Side-chain swaps in an antibody Fv against an HNH domain-containing protein

A tyrosine in a helix near the C-terminus of the target, an HNH domain-containing protein, meets three loops of the starting antibody at once. Around it lie two arginines, two isoleucines and an aspartate, giving the site both charged and nonpolar patches.

Target: MAFSEDIVSQAWKRAGGKCECRRSICGHSGRCNKTLLWGSRGADTEYGWEVHHINSDGPDSLSNCEILCQKCHKNTQSYGG

Starting Fv: VH: QVQLQESGPGLVKPSETLSLTCTVSGFSVSKYFSHWVRQAPGKGLEWLGVILTSGTTYYNTPFTSRLTISVDTSKNQFSLKLSSVTAADTAVYYCARNEKEVIKHWGQGTLVTVSS VL: EIVLTQSPDFQSVTPKEKVTITCRASQSVDYYLHWYQQKPDQSPKLLIKHISWPLSGIPSRFSGSGSGTDFTLTINSLEAEDAATYYCQQDINLPPTFGQGTKLEIK

A model of the two together, with the target as the first chain:
Amino acid sequence: MAFSEDIVSQAWKRAGGKCECRRSICGHSGRCNKTLLWGSRGADTEYGWEVHHINSDGPDSLSNCEILCQKCHKNTQSYGG
Amino acid sequence: QVQLQESGPGLVKPSETLSLTCTVSGFSVSKYFSHWVRQAPGKGLEWLGVILTSGTTYYNTPFTSRLTISVDTSKNQFSLKLSSVTAADTAVYYCARNEKEVIKHWGQGTLVTVSS
Amino acid sequence: EIVLTQSPDFQSVTPKEKVTITCRASQSVDYYLHWYQQKPDQSPKLLIKHISWPLSGIPSRFSGSGSGTDFTLTINSLEAEDAATYYCQQDINLPPTFGQGTKLEIK
Repeated sequence: MAFSEDIVSQAWKRAGGKCECRRSICGHSGRCNKTLLWGSRGADTEYGWEVHHINSDGPDSLSNCEILCQKCHKNTQSYGG
Repeated sequence: QVQLQESGPGLVKPSETLSLTCTVSGFSVSKYFSHWVRQAPGKGLEWLGVILTSGTTYYNTPFTSRLTISVDTSKNQFSLKLSSVTAADTAVYYCARNEKEVIKHWGQGTLVTVSS
Repeated sequence: EIVLTQSPDFQSVTPKEKVTITCRASQSVDYYLHWYQQKPDQSPKLLIKHISWPLSGIPSRFSGSGSGTDFTLTINSLEAEDAATYYCQQDINLPPTFGQGTKLEIK
């Protein structure tokens, strides 16, 4: 269950290099928009980020793909259980 | 198997504090967000608040001054205290837990009546 | 706060008929729209998450659809056991909110 590199590239372009989280439980109002660096993918650093399935049981599609900063990604792990 | 069970007094006097405990089994309370939701008789569901694994709490706006949610990891429990209750706080209270980002597991609910 | 408005509030239906319940959000909830079933004196049961993803064990007659602000729960061929109150719920924003509920009753 992994996104193709083509999907990740498209999601990154859609995200504009910024966190796409809209869940206010993560402590932001509206979209997070934390600036990310492409080269920091998977790194637990200030500009690090992950690809996330919006629905963890859903497809590896662009519409189910979300670019998240590490803070928001860690919240989905706890939030999603 | 994941289970949640509410416990506490079913009758609370006006102006006093409603206090409930959710005892969980099949998972550690420290690993998941813990929610309280209530339902007044014949009415819909009302989310009260959540405690995150970090200990951060969020409360629904009408309850921010009266509601406390806490966790006791050693007992695998989380709790609700609602101060200064009135008859409007009469409801079935549910504890609940997320699974895969959505509230899925609910306790059976416990009716709390606020009456003199 | 995001208000979810369901329609209808109440519907009396005949078994084997198709039932459609709508949920309208006061602002976009993206994919963060879920459906619950609640039978009398029971806790809510999650039926469908993220618009259209049924939980394991949910009968195939239940389906969800929609996008943005307008969502639909469909019961394709109603069974007597489906008599219950149905709630939509959003969790994109705090506080998470529920629709007011749609009660289905069997004729």

All structures and binding outcomes here come from computation, and none has been measured. Residues are numbered sequentially along each chain, not by an antibody scheme. Antibody residues carry the prefix VH or VL, and those without one belong to the target. Each variant is built on and compared with the template, the best design so far.

1. The first variant is VH K100T + VL I92H + VL L94W. In CDR-H3, VH K100 forms a salt bridge with D57 and a backbone hydrogen bond with G80. In CDR-L3, VL I92 rests against R22 and VL L94 against S24 and I25, while both bond to S24 through their backbones. Predicted affinity falls sharply. The model cannot place the Fv with confidence, and the loss cannot be assigned to any one swap.

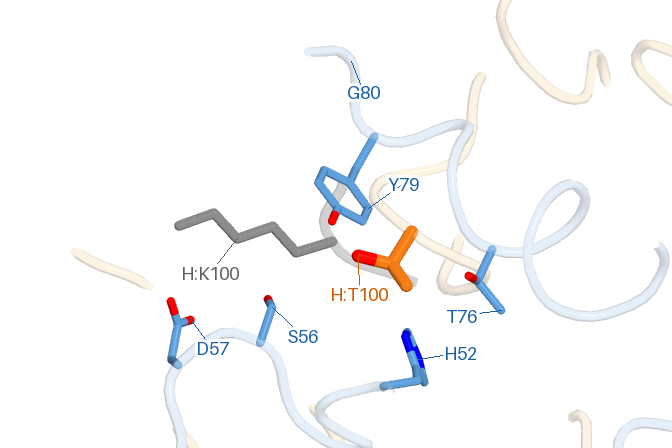
VH K100T, with the old side chain in gray, the new one in orange and target residues including D57 and G80 in blue. These views use one predicted model apiece and draw its polar contacts as dashes; the discussion ignores those that don't recur across predictions.

2. VH F33V + VH L52D + VH T53S alters CDR-H1 and CDR-H2. VH F33 touches I25, S78 and Y79, VH L52 also touches I25, and VH T53 hydrogen-bonds to S78. The combination is predicted to be deleterious. No reliable pose emerges, though a smaller side chain and a new charge plausibly offer I25 poorer nonpolar cover.

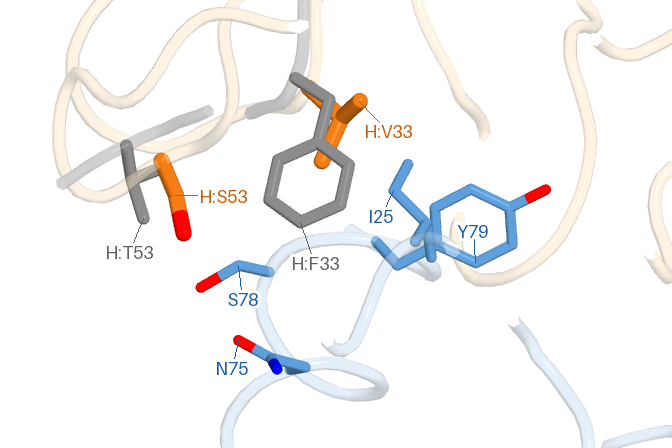
VH F33V + VH T53S, laid onto the template's pose near target I25, S78 and Y79.

3. VH F33H alone puts a polar ring in place of the phenyl that touches I25, S78 and Y79. The swap is predicted to be neutral and is not kept. Histidine trades that packing for a hydrogen bond to the N75 backbone. Meanwhile, CDR-H3 loses its salt bridges to D57 and R23 and bonds to S56 instead of H52, so gains and losses may cancel.

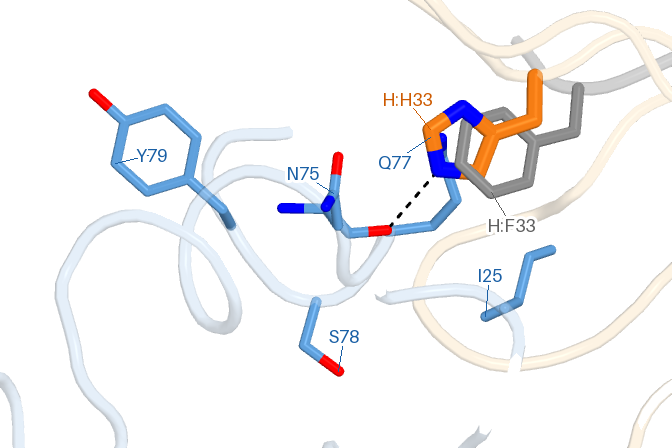
VH F33H beside target I25, N75, S78 and Y79.

4. VL Y32F removes the hydroxyl from a CDR-L1 tyrosine that hydrogen-bonds to R23 and lies against R23 and I54. Predicted affinity rises, and this variant becomes the template. Phenylalanine retains only the packing against R23. Among other shifts, VH K100 meets S56 and VL D91 loses its bond to Y79. The hydroxyl appears dispensable, but the contacts do not clearly explain the gain.

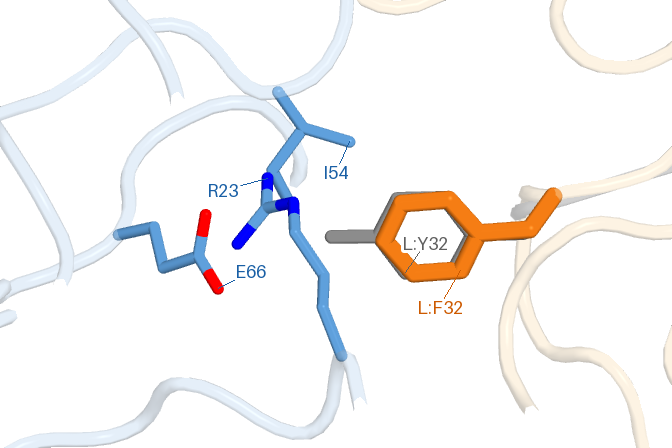
VL Y32F with target R23, I54 and E66.

5. VL I92L moves the branch point of the side chain that leans on R22, at a position whose backbone bonds to that of S24. The swap is predicted to boost binding and joins the template. The contacts are unchanged. Leucine, which branches farther from the backbone, may simply fit better along the hydrocarbon stem of the arginine.

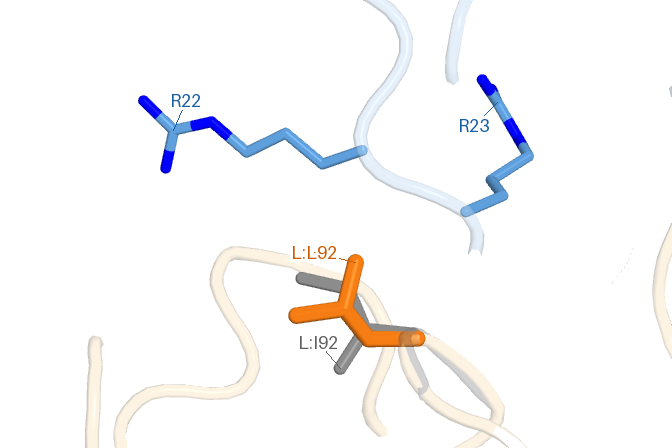
VL I92L beside target R22 and R23.

6. VL F32Y returns the hydroxyl to the ring lying against R23. Predicted affinity holds about level, so the template keeps phenylalanine. Tyrosine recovers its hydrogen bond to R23 and its contact with I54, to no evident profit. Read with variant 4, this suggests that any preference for phenylalanine depends on the surrounding residues.

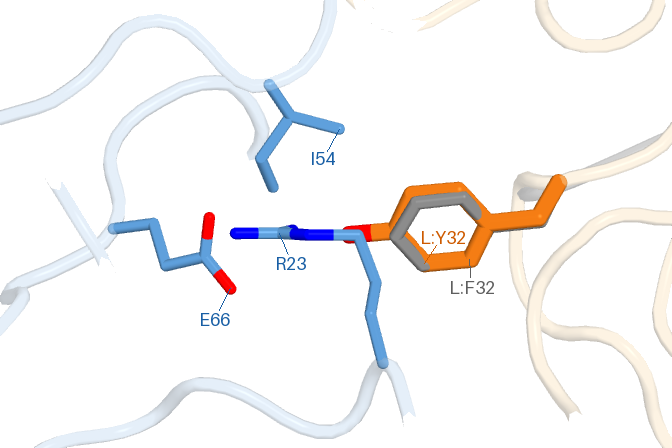
VL F32Y with target R23, I54 and E66.

7. VL W53M replaces the CDR-L2 tryptophan that spans N55, D57 and G58 in a target loop. By the model, this variant is less likely to bind. Methionine reaches N55 and D57 but misses G58. A broad, rigid ring probably covers the exposed backbone around a glycine better than a thin, flexible chain can.

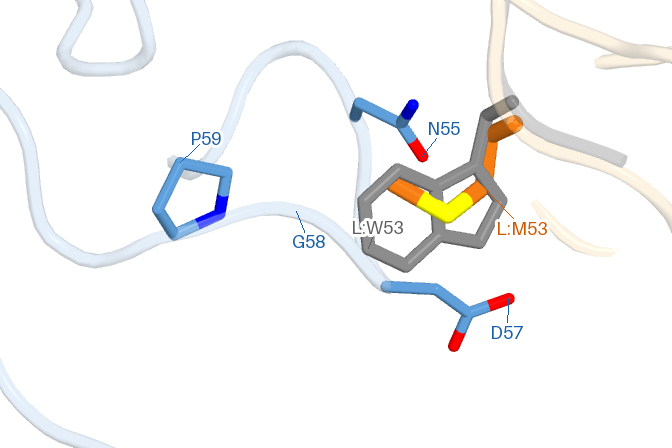
VL W53M against target N55, D57, G58 and P59.

8. VH E101H changes a CDR-H3 glutamate that forms a salt bridge with R23, hydrogen-bonds to H52 and touches T76. The swap is predicted to diminish binding. Histidine keeps only the T76 contact, and the neighboring salt bridge from VH K100 to D57 also disappears. A mostly uncharged ring is presumably a poor substitute for a carboxylate facing arginine.

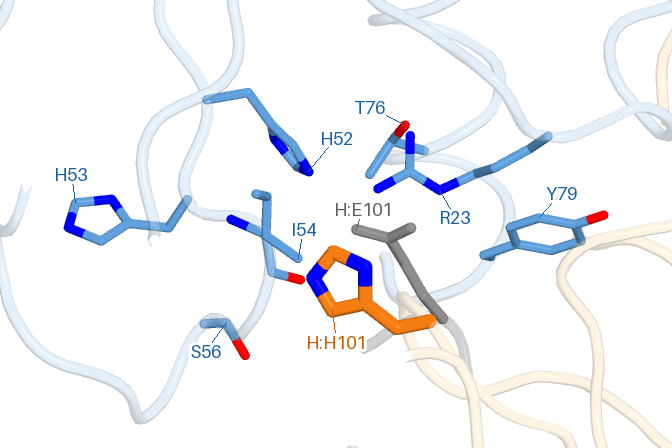
VH E101H among target R23, H52, T76 and Y79.

9. VH K31F + VH L52F + VL L92P involves three loops. VH K31, in CDR-H1, has no lasting contact with the target, VH L52 touches I25, and VL L92 engages R22 and S24. Predicted affinity drops steeply, and no dependable complex is modelled. Proline restricts the backbone and lacks an amide hydrogen, which could upset the pairing with S24, but either phenylalanine may share the blame.

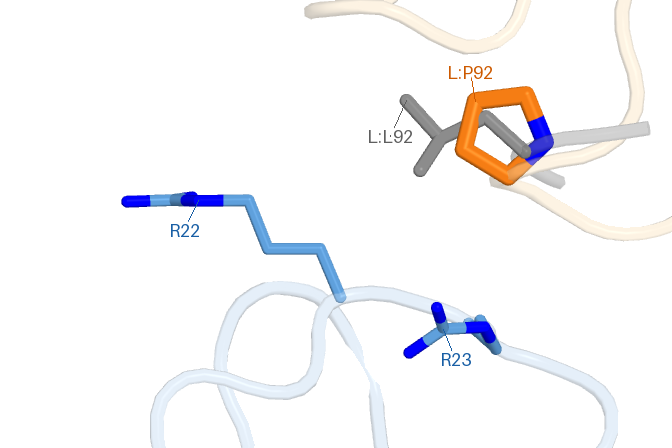
VL L92P near target R22 and R23.

10. VL L92T places a short, polar side chain where leucine lies along R22 and pairs its backbone with S24. This single swap is predicted to be strongly deleterious. The pose is too uncertain to read contacts from, but threonine probably offers R22 too little nonpolar surface.

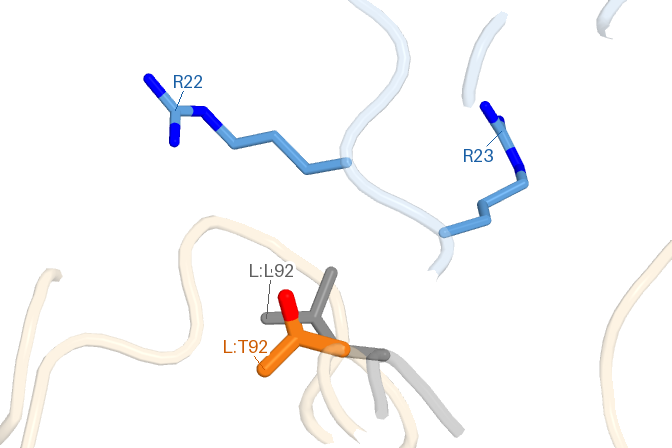
VL L92T next to target R22 and R23.

11. VH E101N substitutes a shorter, neutral amide for the glutamate that engages R23, H52 and T76. Predicted affinity falls. Asparagine touches T76 and Y79 and makes a backbone hydrogen bond with Y79, while VH T53 gains a bond to S78. These additions apparently cannot repay the lost links to R23 and H52.

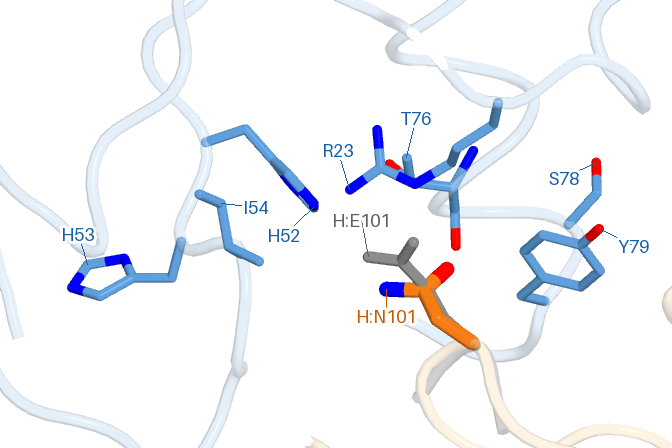
VH E101N among target R23, H52, T76, S78 and Y79.

12. VH E101D + VL Y31D + VL L94K shortens the acid facing R23 and H52. It also adds charges where VL Y31, in CDR-L1, covers I54 and VL L94 covers S24 and I25. The model rates this variant less likely to bind. VH D101 bonds to S56 instead of its former partners, VL D31 makes no stable contact, and VL K94 keeps S24 but releases I25. Poorer cover of the isoleucines may add to the cost of the lost salt bridge, although VL F32 does pick up I54.

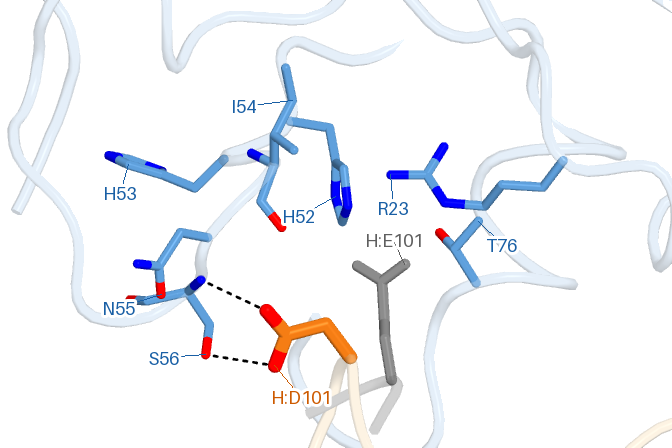
VH E101D with target R23, H52, S56 and T76.

13. VL L92D offers R22 an opposite charge in place of the leucine resting against it. The swap is predicted to diminish binding greatly, and the model settles on no trustworthy pose. The position seems to need nonpolar contact with the arginine more than attraction to its charge.

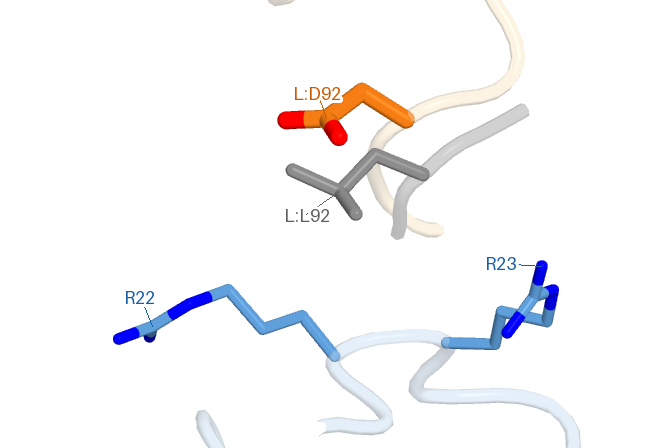
VL L92D beside target R22 and R23.

14. The next variant is VH F33H + VH E101D + VL Y31L. In the template, VH F33 touches I25 and N75, VH E101 engages R23, H52 and T76, and VL Y31 covers I54. Together the swaps are predicted to be beneficial, and all three are carried forward. VH H33 hydrogen-bonds to the side chain and backbone of N75 and lies against S78 and Y79. VL L31 keeps I54, now joined by VL F32. VH D101 turns to the S56 backbone, and both CDR-H3 salt bridges are lost. The gains around N75 and I54 may outweigh that loss, but no single swap can be credited.

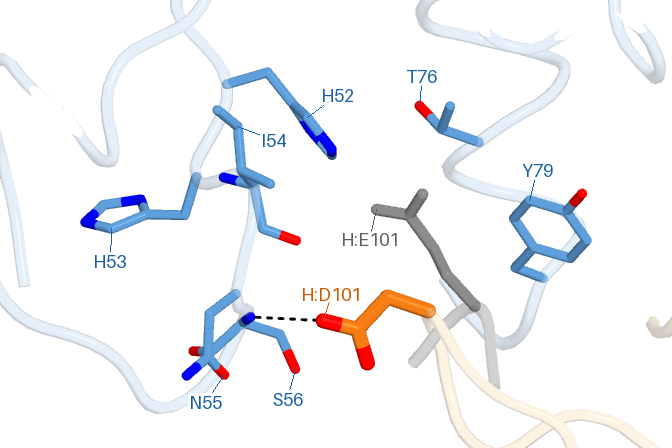
VH E101D among target H52, S56, T76 and Y79.

15. VH K100R enlarges a lysine that now touches S56 and G80 and shares a backbone hydrogen bond with Y79. Predicted binding is essentially unchanged, and lysine stays. Arginine touches S56 and S78 and lacks the backbone bond. Neither residue pairs with D57 in this setting, which may be why the choice matters little.

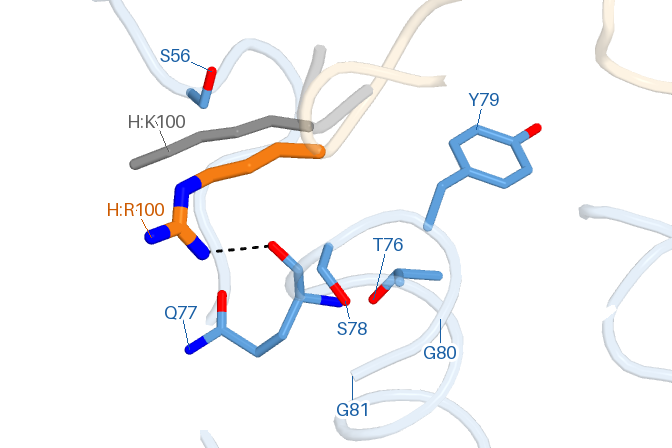
VH K100R near target S56, S78, Y79 and G80.

16. VL L92K puts a long, positively charged side chain at the position that contacts R22 and S24. By the model, the variant is far less likely to bind. Lysine preserves both contacts but brings its charge close to that of R22, so repulsion is a likely cause. The bonds from VH D101 and framework residue VL K49 to S56 also vanish.

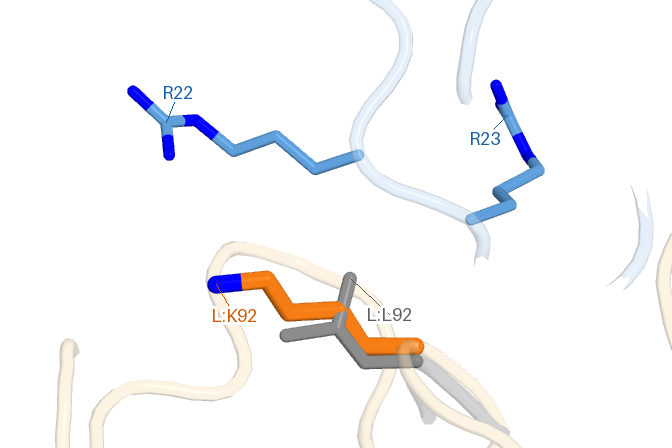
VL L92K alongside target R22 and R23.

17. VH D101E adds one methylene to the acid that bonds to the S56 backbone. Predicted affinity rises, and the swap enters the template. Glutamate regains the salt bridge with R23 and the hydrogen bond to H52, and it touches T76 and Y79. VH K100 pairs with D57 again. The extra reach probably restores this network, which suggests that variant 14 gains in spite of its aspartate.

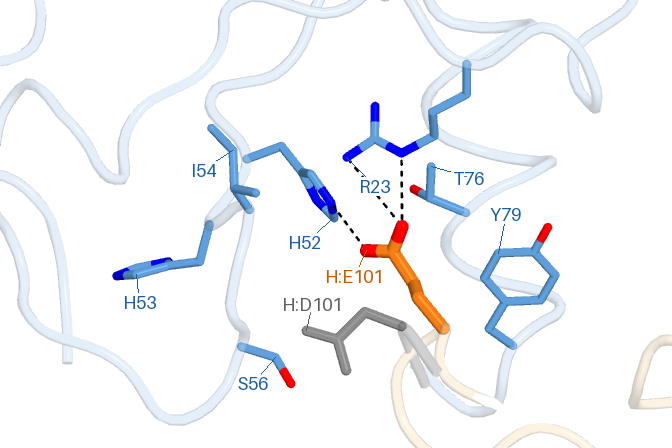
VH D101E among target R23, H52, S56, T76 and Y79.

Variant 17 is the best design overall. It differs from the start by VH F33H + VL Y31L + VL Y32F + VL I92L, has a confidently modelled interface and is predicted to bind far better.

Final Fv: VH: QVQLQESGPGLVKPSETLSLTCTVSGFSVSKYHSHWVRQAPGKGLEWLGVILTSGTTYYNTPFTSRLTISVDTSKNQFSLKLSSVTAADTAVYYCARNEKEVIKHWGQGTLVTVSS VL: EIVLTQSPDFQSVTPKEKVTITCRASQSVDLFLHWYQQKPDQSPKLLIKHISWPLSGIPSRFSGSGSGTDFTLTINSLEAEDAATYYCQQDLNLPPTFGQGTKLEIK

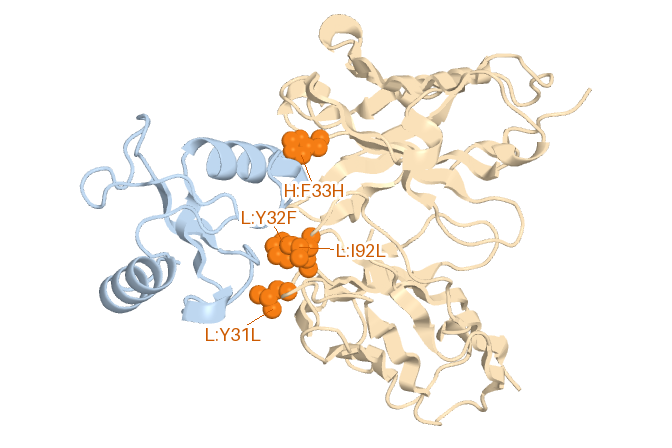
The final complex, with the target in pale blue, the Fv in pale orange and the side chains that differ from the start as orange spheres.

Against this target, the predictions favor charge pairing flanked by nonpolar packing. VH 101 does best as glutamate, which has both the charge and the length to engage R23 and H52. Lysines at VH 100 and VL 49 pair with D57, though arginine is tolerated at VH 100 in the one setting tried. VL 92 is especially sensitive, with leucine preferred to isoleucine against R22, and VL 53 favors the broad ring of tryptophan over D57 and G58.

The best model also covers I25 with VH L52, VH Y58 and VL L94, and I54 with VL L31 and VL F32, although tyrosine can serve at VL 32. Histidine at VH 33, bonded to N75, is favored together with leucine at VL 31, but neither is shown to help alone. The predictions argue against polar or charged side chains at VL 92, shorter or uncharged ones at VH 101 and methionine at VL 53. Less certainly, since the evidence comes only from combined swaps, they discourage placing charges against the target's I25 and I54.